# Nanobody substitutions against a bacterial DUF86 domain-containing protein

A tyrosine on a helix, just beyond a run of mostly acidic residues, marked the site this nanobody covered on its target, a bacterial DUF86 domain-containing protein. The structures and every shift in binding described here came from computation, not experiment.

Target sequence: MSPEVVKKKLESITNYLNDLLPYKKITFDEFMQKHYEIERILELLVTTASDIVFHMISDKGEPSPASYKAAFLRAGELKIISKKLSESLALSAGLRNILVHEYEELDYKIVHKSIPSAIKDFTAFIKKLS

Starting nanobody: QLQLVESGGGLVQAGGSLRLSCTASGSVILMGWFRQGPGKEREFVAVITVAKGTKYYVDSVKGRFTISRDNAKNTLYLQMNSLKSEDTAVYYCAARGLSDSRFRYYWGKGTRVTVSS

Numbering runs sequentially along each chain, without an antibody scheme. In the starting model, that tyrosine, target Y108, met binder L30, Y56 and R96. Binder F34, F44, V47 and V58 covered the helix bearing target D29, M32 and Q33, while the binder's CDR3 loop reached target H35, Y36, E39 and R40. Each step was compared with the parent sequence, meaning the best design up to that point.

## Step 1: F103G

F103G, in CDR3, was predicted to bind better. The phenylalanine had rested against target E39 and R40, whereas glycine only grazed target Y36, and binder R96 lost its hydrogen bond to target Y108. Those losses do not explain a gain; perhaps the ring suited its charged neighbours poorly, or glycine relaxed the loop. G103 was carried forward.

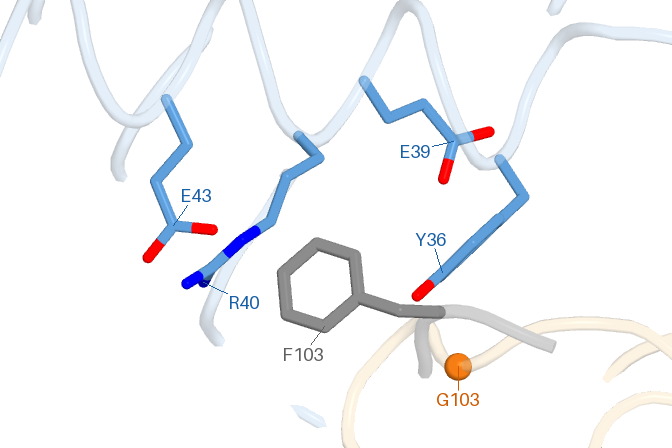
F103G, with the old side chain in gray, the new residue in orange and target Y36, E39, R40 and E43 in blue. These views use one predicted model apiece and draw its polar contacts as dashes; the discussion ignores those that don't recur across predictions.

## Step 2: I29V/L30F

With I29V/L30F in CDR1, the nanobody was expected to be a far weaker binder. Binder I29 had brushed target E102 and L30 had leaned on target Y108, but the variant could not be placed reliably. A rigid ring may have crowded Y108, although neither substitution was tested alone. Both were dropped.

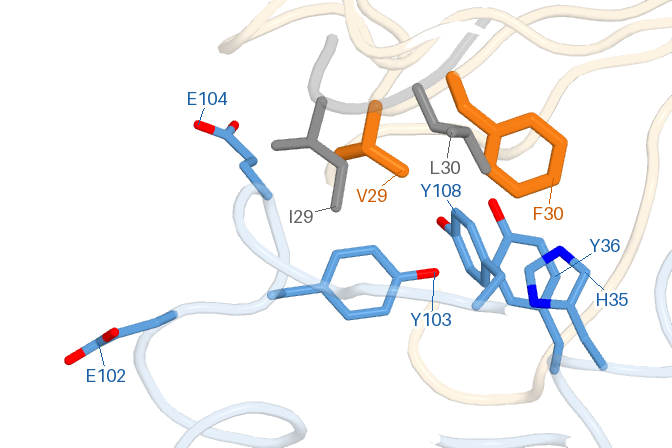
I29V/L30F near target H35, Y36, E102, Y103, E104 and Y108.

## Step 3: V28T

V28T left predicted binding about the same. Neither valine nor the similarly shaped threonine made steady contact from this CDR1 position, so the added hydroxyl probably had nothing to engage on the target. The parent sequence kept V28.

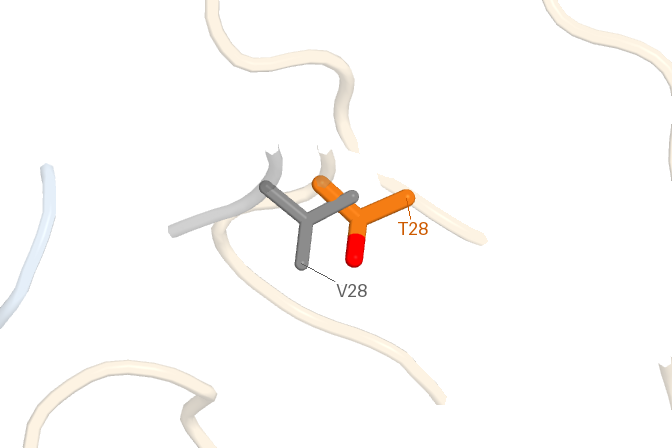
V28T, with no target residue near enough to be drawn.

## Step 4: A51N/T54D

The CDR2 pair A51N/T54D was predicted to bind far worse and was discarded. Binder A51 had lightly touched target E105, and T54 had hydrogen-bonded to it. No dependable complex emerged for the variant. Replacing a hydrogen-bond donor with a negative charge beside glutamate was a plausible cause, though N51 may have contributed.

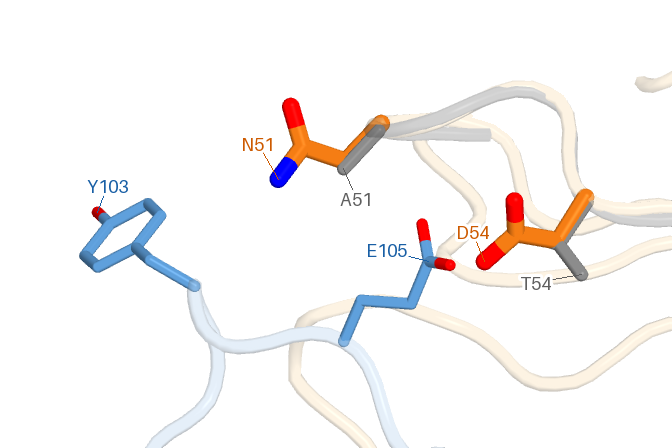
A51N/T54D laid onto the parent's pose, beside target Y103 and E105.

## Step 5: I29Y/G97P

I29Y/G97P was expected to make a stronger binder. In place of isoleucine's glancing contact with target E102, tyrosine lay against target Y103 and E104. CDR3 position 97 had no steady contact before or after, but neighbouring binder L98 now reached E104. Broader contact, a loop stiffened by proline, or both could have helped. The pair entered the parent sequence.

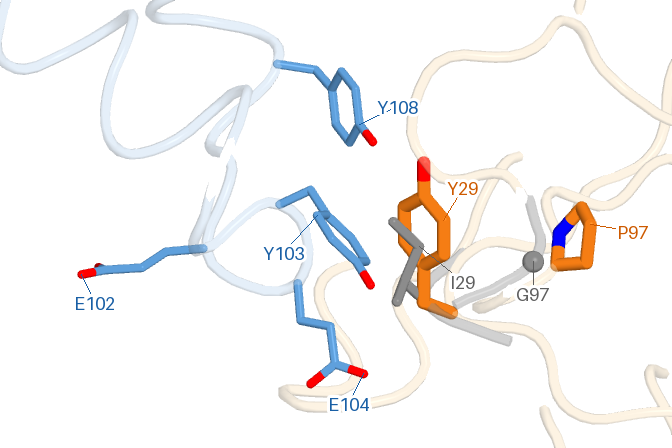
I29Y/G97P with target E102, Y103, E104 and Y108.

## Step 6: L30V/Y56I

Predicted binding was far worse with L30V/Y56I. Binder L30 had contacted target Y108, while Y56, just after CDR2, had fitted against target F28, Y108 and K109 and hydrogen-bonded to the Y108 backbone. The variant sat differently, with V30 skimming target L91 and I110, and I56 meeting target K109, I110 and K113. Two smaller side chains, neither able to hydrogen-bond, may have released the hold on Y108. Neither was kept.

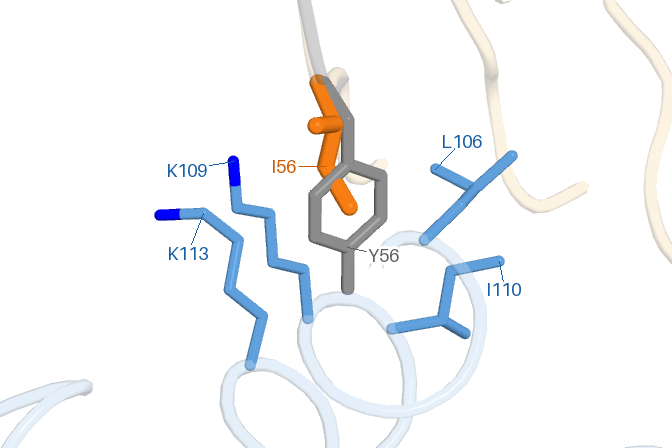
Y56I, with the old binder laid onto the new pose, beside target L106, K109, I110 and K113.

## Step 7: S101N/Y105D

S101N/Y105D, both in CDR3, was expected to give a much weaker binder. Binder S101 had touched target Y103, and binder Y105 had both rested on target H35 and hydrogen-bonded to it. The variant's placement was uncertain. Aspartate lacks tyrosine's reach and brings negative charge to an acidic face, though its effect could not be separated from that of N101. The parent sequence stood.

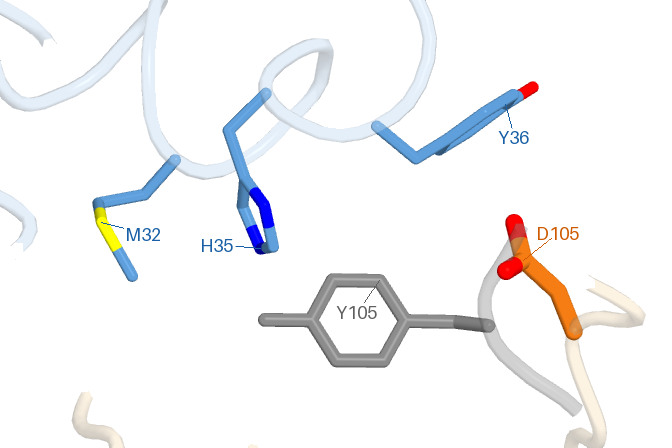
Y105D laid onto the parent's pose, near target M32, H35 and Y36.

## Step 8: S101P

On its own, S101P was predicted to bind worse and was set aside. Contact at this position moved from target Y103 to E102. Binder Y29 left target Y103 and E104 for E105 and the L106 backbone. At target E105, binder T49 gained a hydrogen bond but K52 lost a salt bridge. Proline's constrained backbone seemed to have rearranged the neighbouring loops' contacts at a net cost.

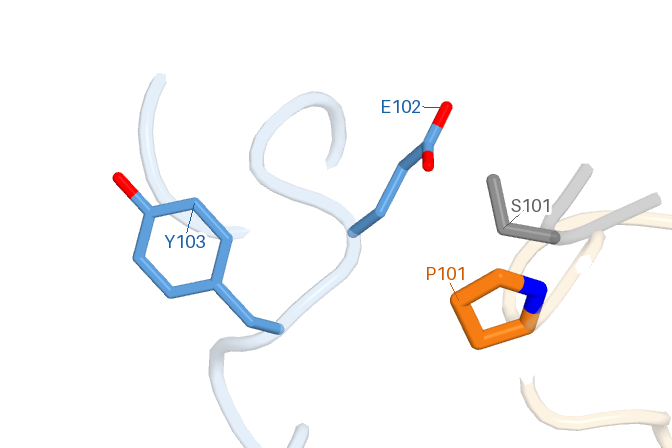
S101P beside target E102 and Y103.

## Step 9: Y29I/S101P

Y29I/S101P was predicted to bind better. Binder I29 held the tyrosine's contacts with target Y103 and E104, and P101 held the serine's with Y103. Binder R104 gained a salt bridge to target E37, while L98 let go of target E104. This variant differed from the previous one only at position 29, suggesting that the smaller isoleucine fitted better than tyrosine alongside P101. It became the parent sequence.

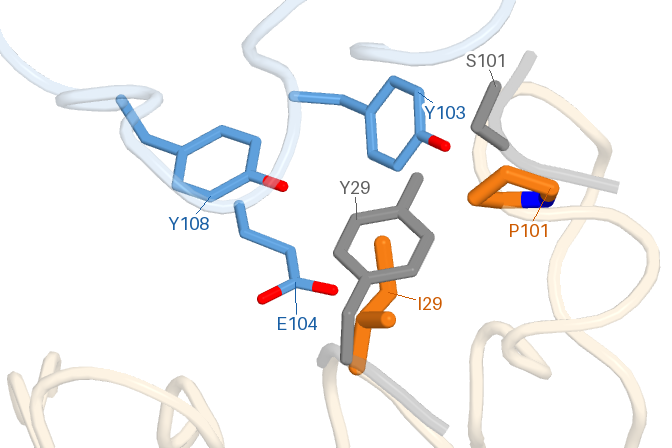
Y29I/S101P with target Y103, E104 and Y108.

## Step 10: P101Y

A weaker binder was expected from P101Y. Tyrosine preserved the contact with target Y103 and hydrogen-bonded to the target V100 backbone. Binder T49 and R96 also gained contacts with target Y108, as did L98 with Y103. However, binder R102 left V100 and the R104 bridge to target E37 broke, so proline may have been positioning these arginines. P101 stayed.

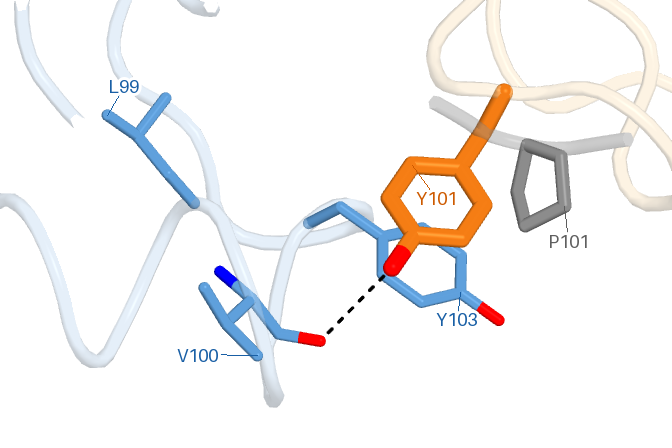
P101Y beside target L99, V100 and Y103.

## Step 11: G103A/Y105F

G103A/Y105F was predicted to bind far worse. Binder G103 had skimmed target Y36 and Y105 had hydrogen-bonded to target H35; the variant gave no trustworthy arrangement. The added methyl could have strained the loop, or the missing hydroxyl could have cost the bond to H35. Neither substitution was adopted.

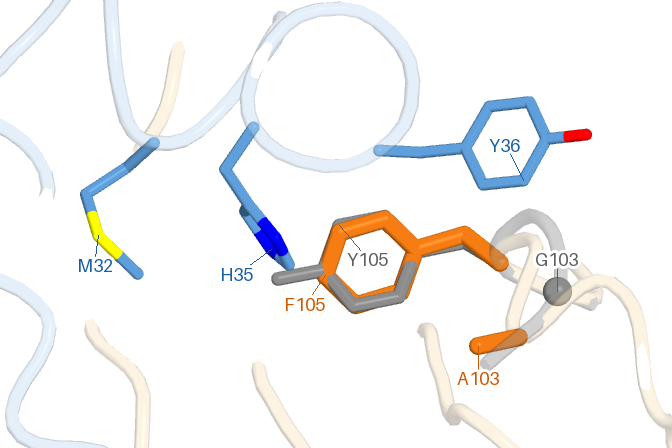
G103A/Y105F laid onto the parent's pose, near target M32, H35 and Y36.

## Step 12: P101K/Y105Q

The P101K/Y105Q variant was expected to be a far weaker binder and was rejected. Binder P101 had sat against target Y103 and Y105 against target H35, but their replacements could not be located with confidence. Exchanging two rings for flexible polar chains may have sacrificed both loop shape and packing surface.

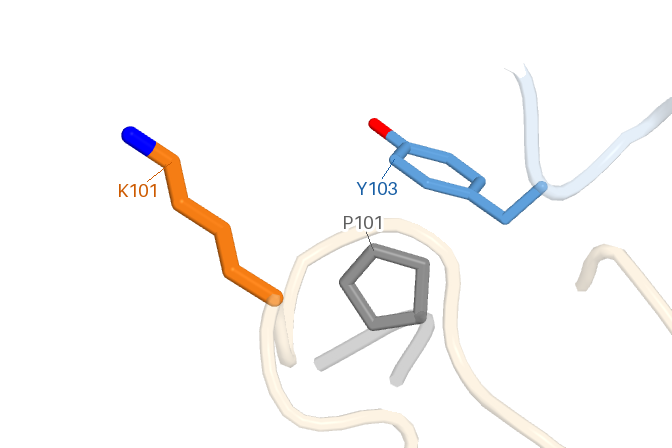
P101K laid onto the parent's pose, beside target Y103.

## Step 13: T49F

T49F, in CDR2, was predicted to bind much worse. Threonine had only just reached target Y108, whereas phenylalanine pressed against it. Binder Y56 lost its own packing there, and V47 lost target M32, despite new hydrogen bonds from Y56 to target D107 and from R96 to Y108. The ring probably competed for space that Y56 used better. T49 was retained.

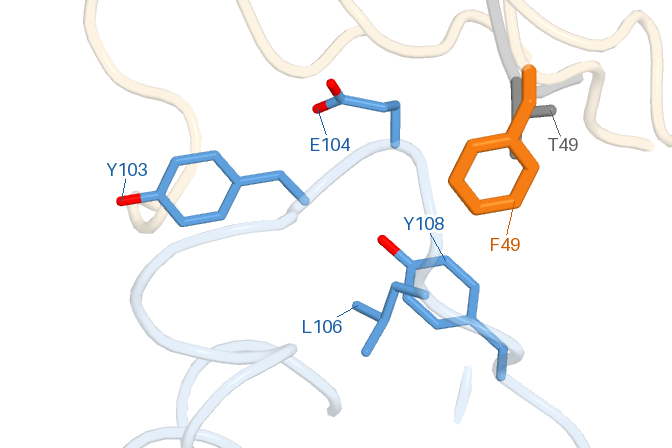
T49F among target Y103, E104, L106 and Y108.

## Step 14: L30E

A far weaker binder was predicted for L30E. Glutamate kept leucine's contact with target Y108 and added a hydrogen bond to it, as did binder R96, while binder I29 lost target E104. The new bonds probably could not repay the cost of partly burying a negative charge against an acidic surface. The parent sequence kept L30.

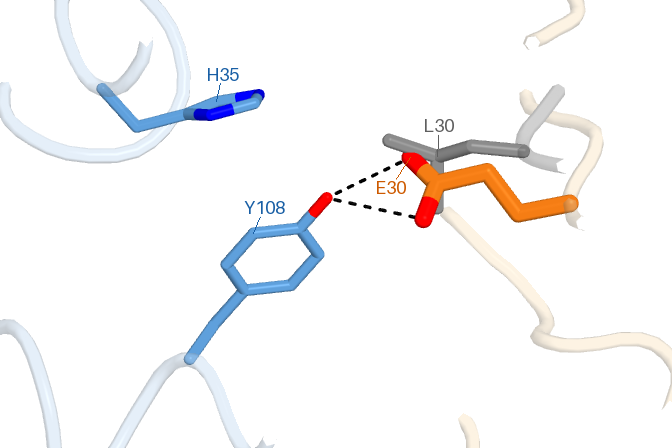
L30E beside target H35 and Y108.

## Step 15: R104Y

With R104Y in CDR3, the nanobody was predicted to bind worse. Both side chains lay against target Y36, but only arginine formed a salt bridge with target E37. No other contacts changed, pointing to the charge pair as the useful feature. R104 remained.

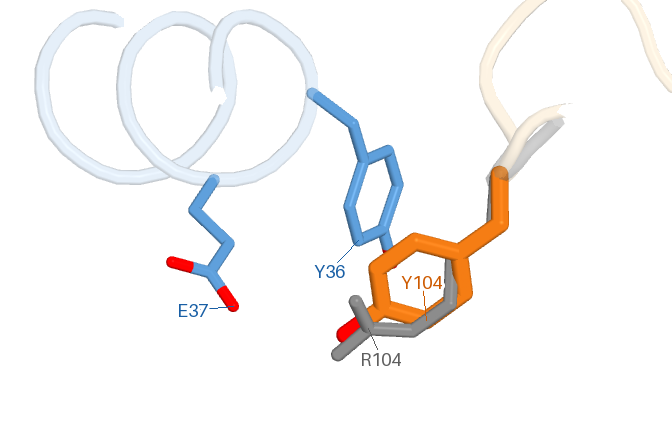
R104Y beside target Y36 and E37.

## Step 16: A51V/Y105I

A51V/Y105I was expected to be a much weaker binder and was not kept. Binder A51 had grazed target E104, and Y105 had engaged target H35. The variant found no convincing fit. Isoleucine offers neither a ring nor a hydroxyl to histidine, although extra bulk at position 51 could also have mattered.

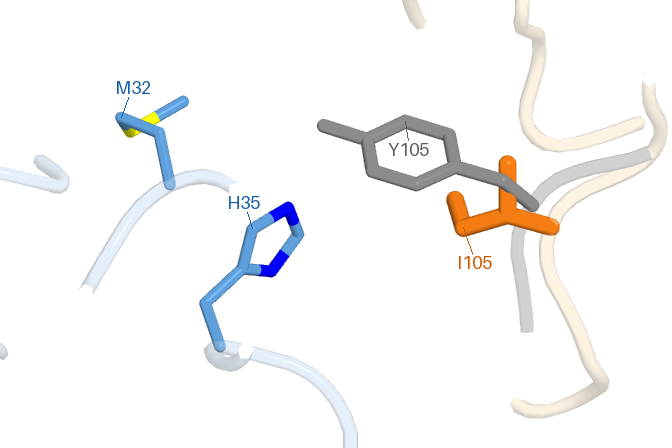
Y105I laid onto the parent's pose, near target M32 and H35.

## Step 17: Y56R/G103L

Y56R/G103L was predicted to bind far worse. Binder Y56 had nestled among target F28, Y108 and K109, with G103 at the edge of target Y36, and the variant yielded no reliable structure of the complex. Arginine may have been repelled by K109, or leucine may have distorted CDR3. The parent sequence was unchanged.

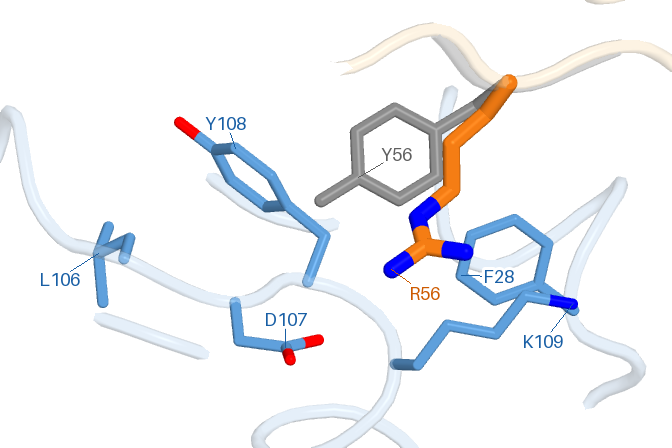
Y56R laid onto the parent's pose, among target F28, L106, D107, Y108 and K109.

## Step 18: T49Y/G103I

For T49Y/G103I, much weaker binding was expected. Binder T49 and G103 had made only light contact with target Y108 and Y36, respectively, and the enlarged variant could not be positioned with certainty. The T49F result suggested that a ring at 49 was poorly tolerated, but branching at 103 may have added strain. Both were dropped.

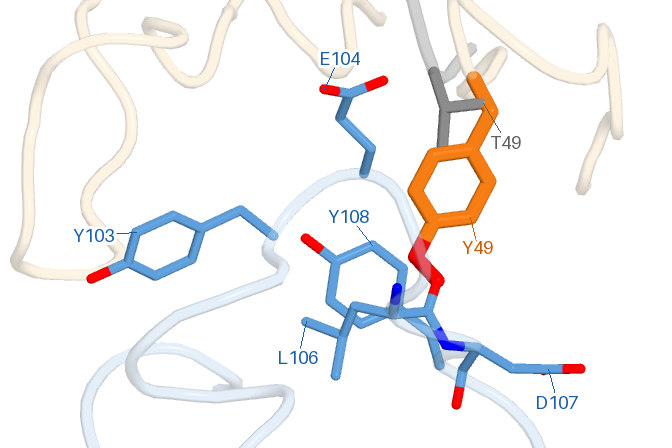
T49Y near target Y103, E104, L106, D107 and Y108.

## The resulting design: G97P/S101P/F103G

The best design overall came from step 9 and was predicted to bind far better than the start, with a confidently modelled interface. Position 29 had returned to isoleucine, leaving all three differences in CDR3.

Final nanobody: QLQLVESGGGLVQAGGSLRLSCTASGSVILMGWFRQGPGKEREFVAVITVAKGTKYYVDSVKGRFTISRDNAKNTLYLQMNSLKSEDTAVYYCAARPLSDPRGRYYWGKGTRVTVSS

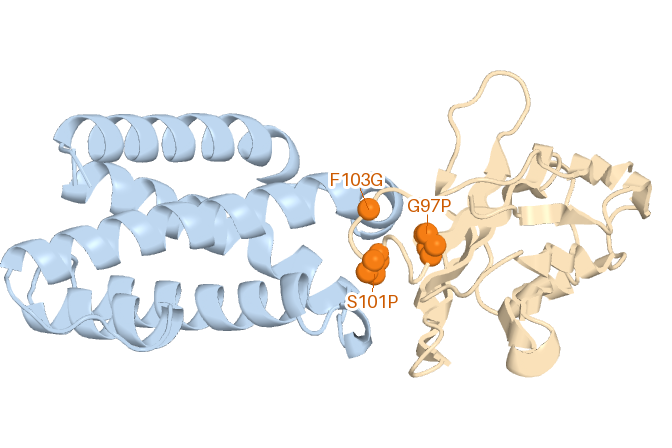
The final complex, with the target in pale blue, the binder in pale orange and the side chains that differ from the start as orange spheres.

## What this target wanted from a binder

The predictions favored uncharged packing around target Y108: leucine at binder position 30, tyrosine at 56 with its hydrogen bond to the target backbone, and a small threonine at 49. Hydrophobic binder F34, F44, V47 and V58 covered target D29, M32 and Q33, but were never varied.

They also favored positive charge opposite the target's glutamates. Binder K52, R96, R102 and R104 paired with target E105, E39, E43 and E37, respectively, although only R104 was tested by substitution.

The preferred CDR3 had prolines at 97 and 101 and glycine at 103, with P101 and I29 sharing target Y103; the contribution of P97 was never isolated. Binder Y105 supplied a ring and a hydrogen bond to target H35. Every variant lacking it was predicted to bind far worse, though each carried a second substitution.

The predictions argued against an aromatic ring at binder position 49, an acid at 30, and tyrosine at 101 or 104. Bulk at 103 was also disfavored, as, less certainly, were an acid at 54 and the replacement of Y56. New contacts were best avoided where they displaced existing packing or salt bridges.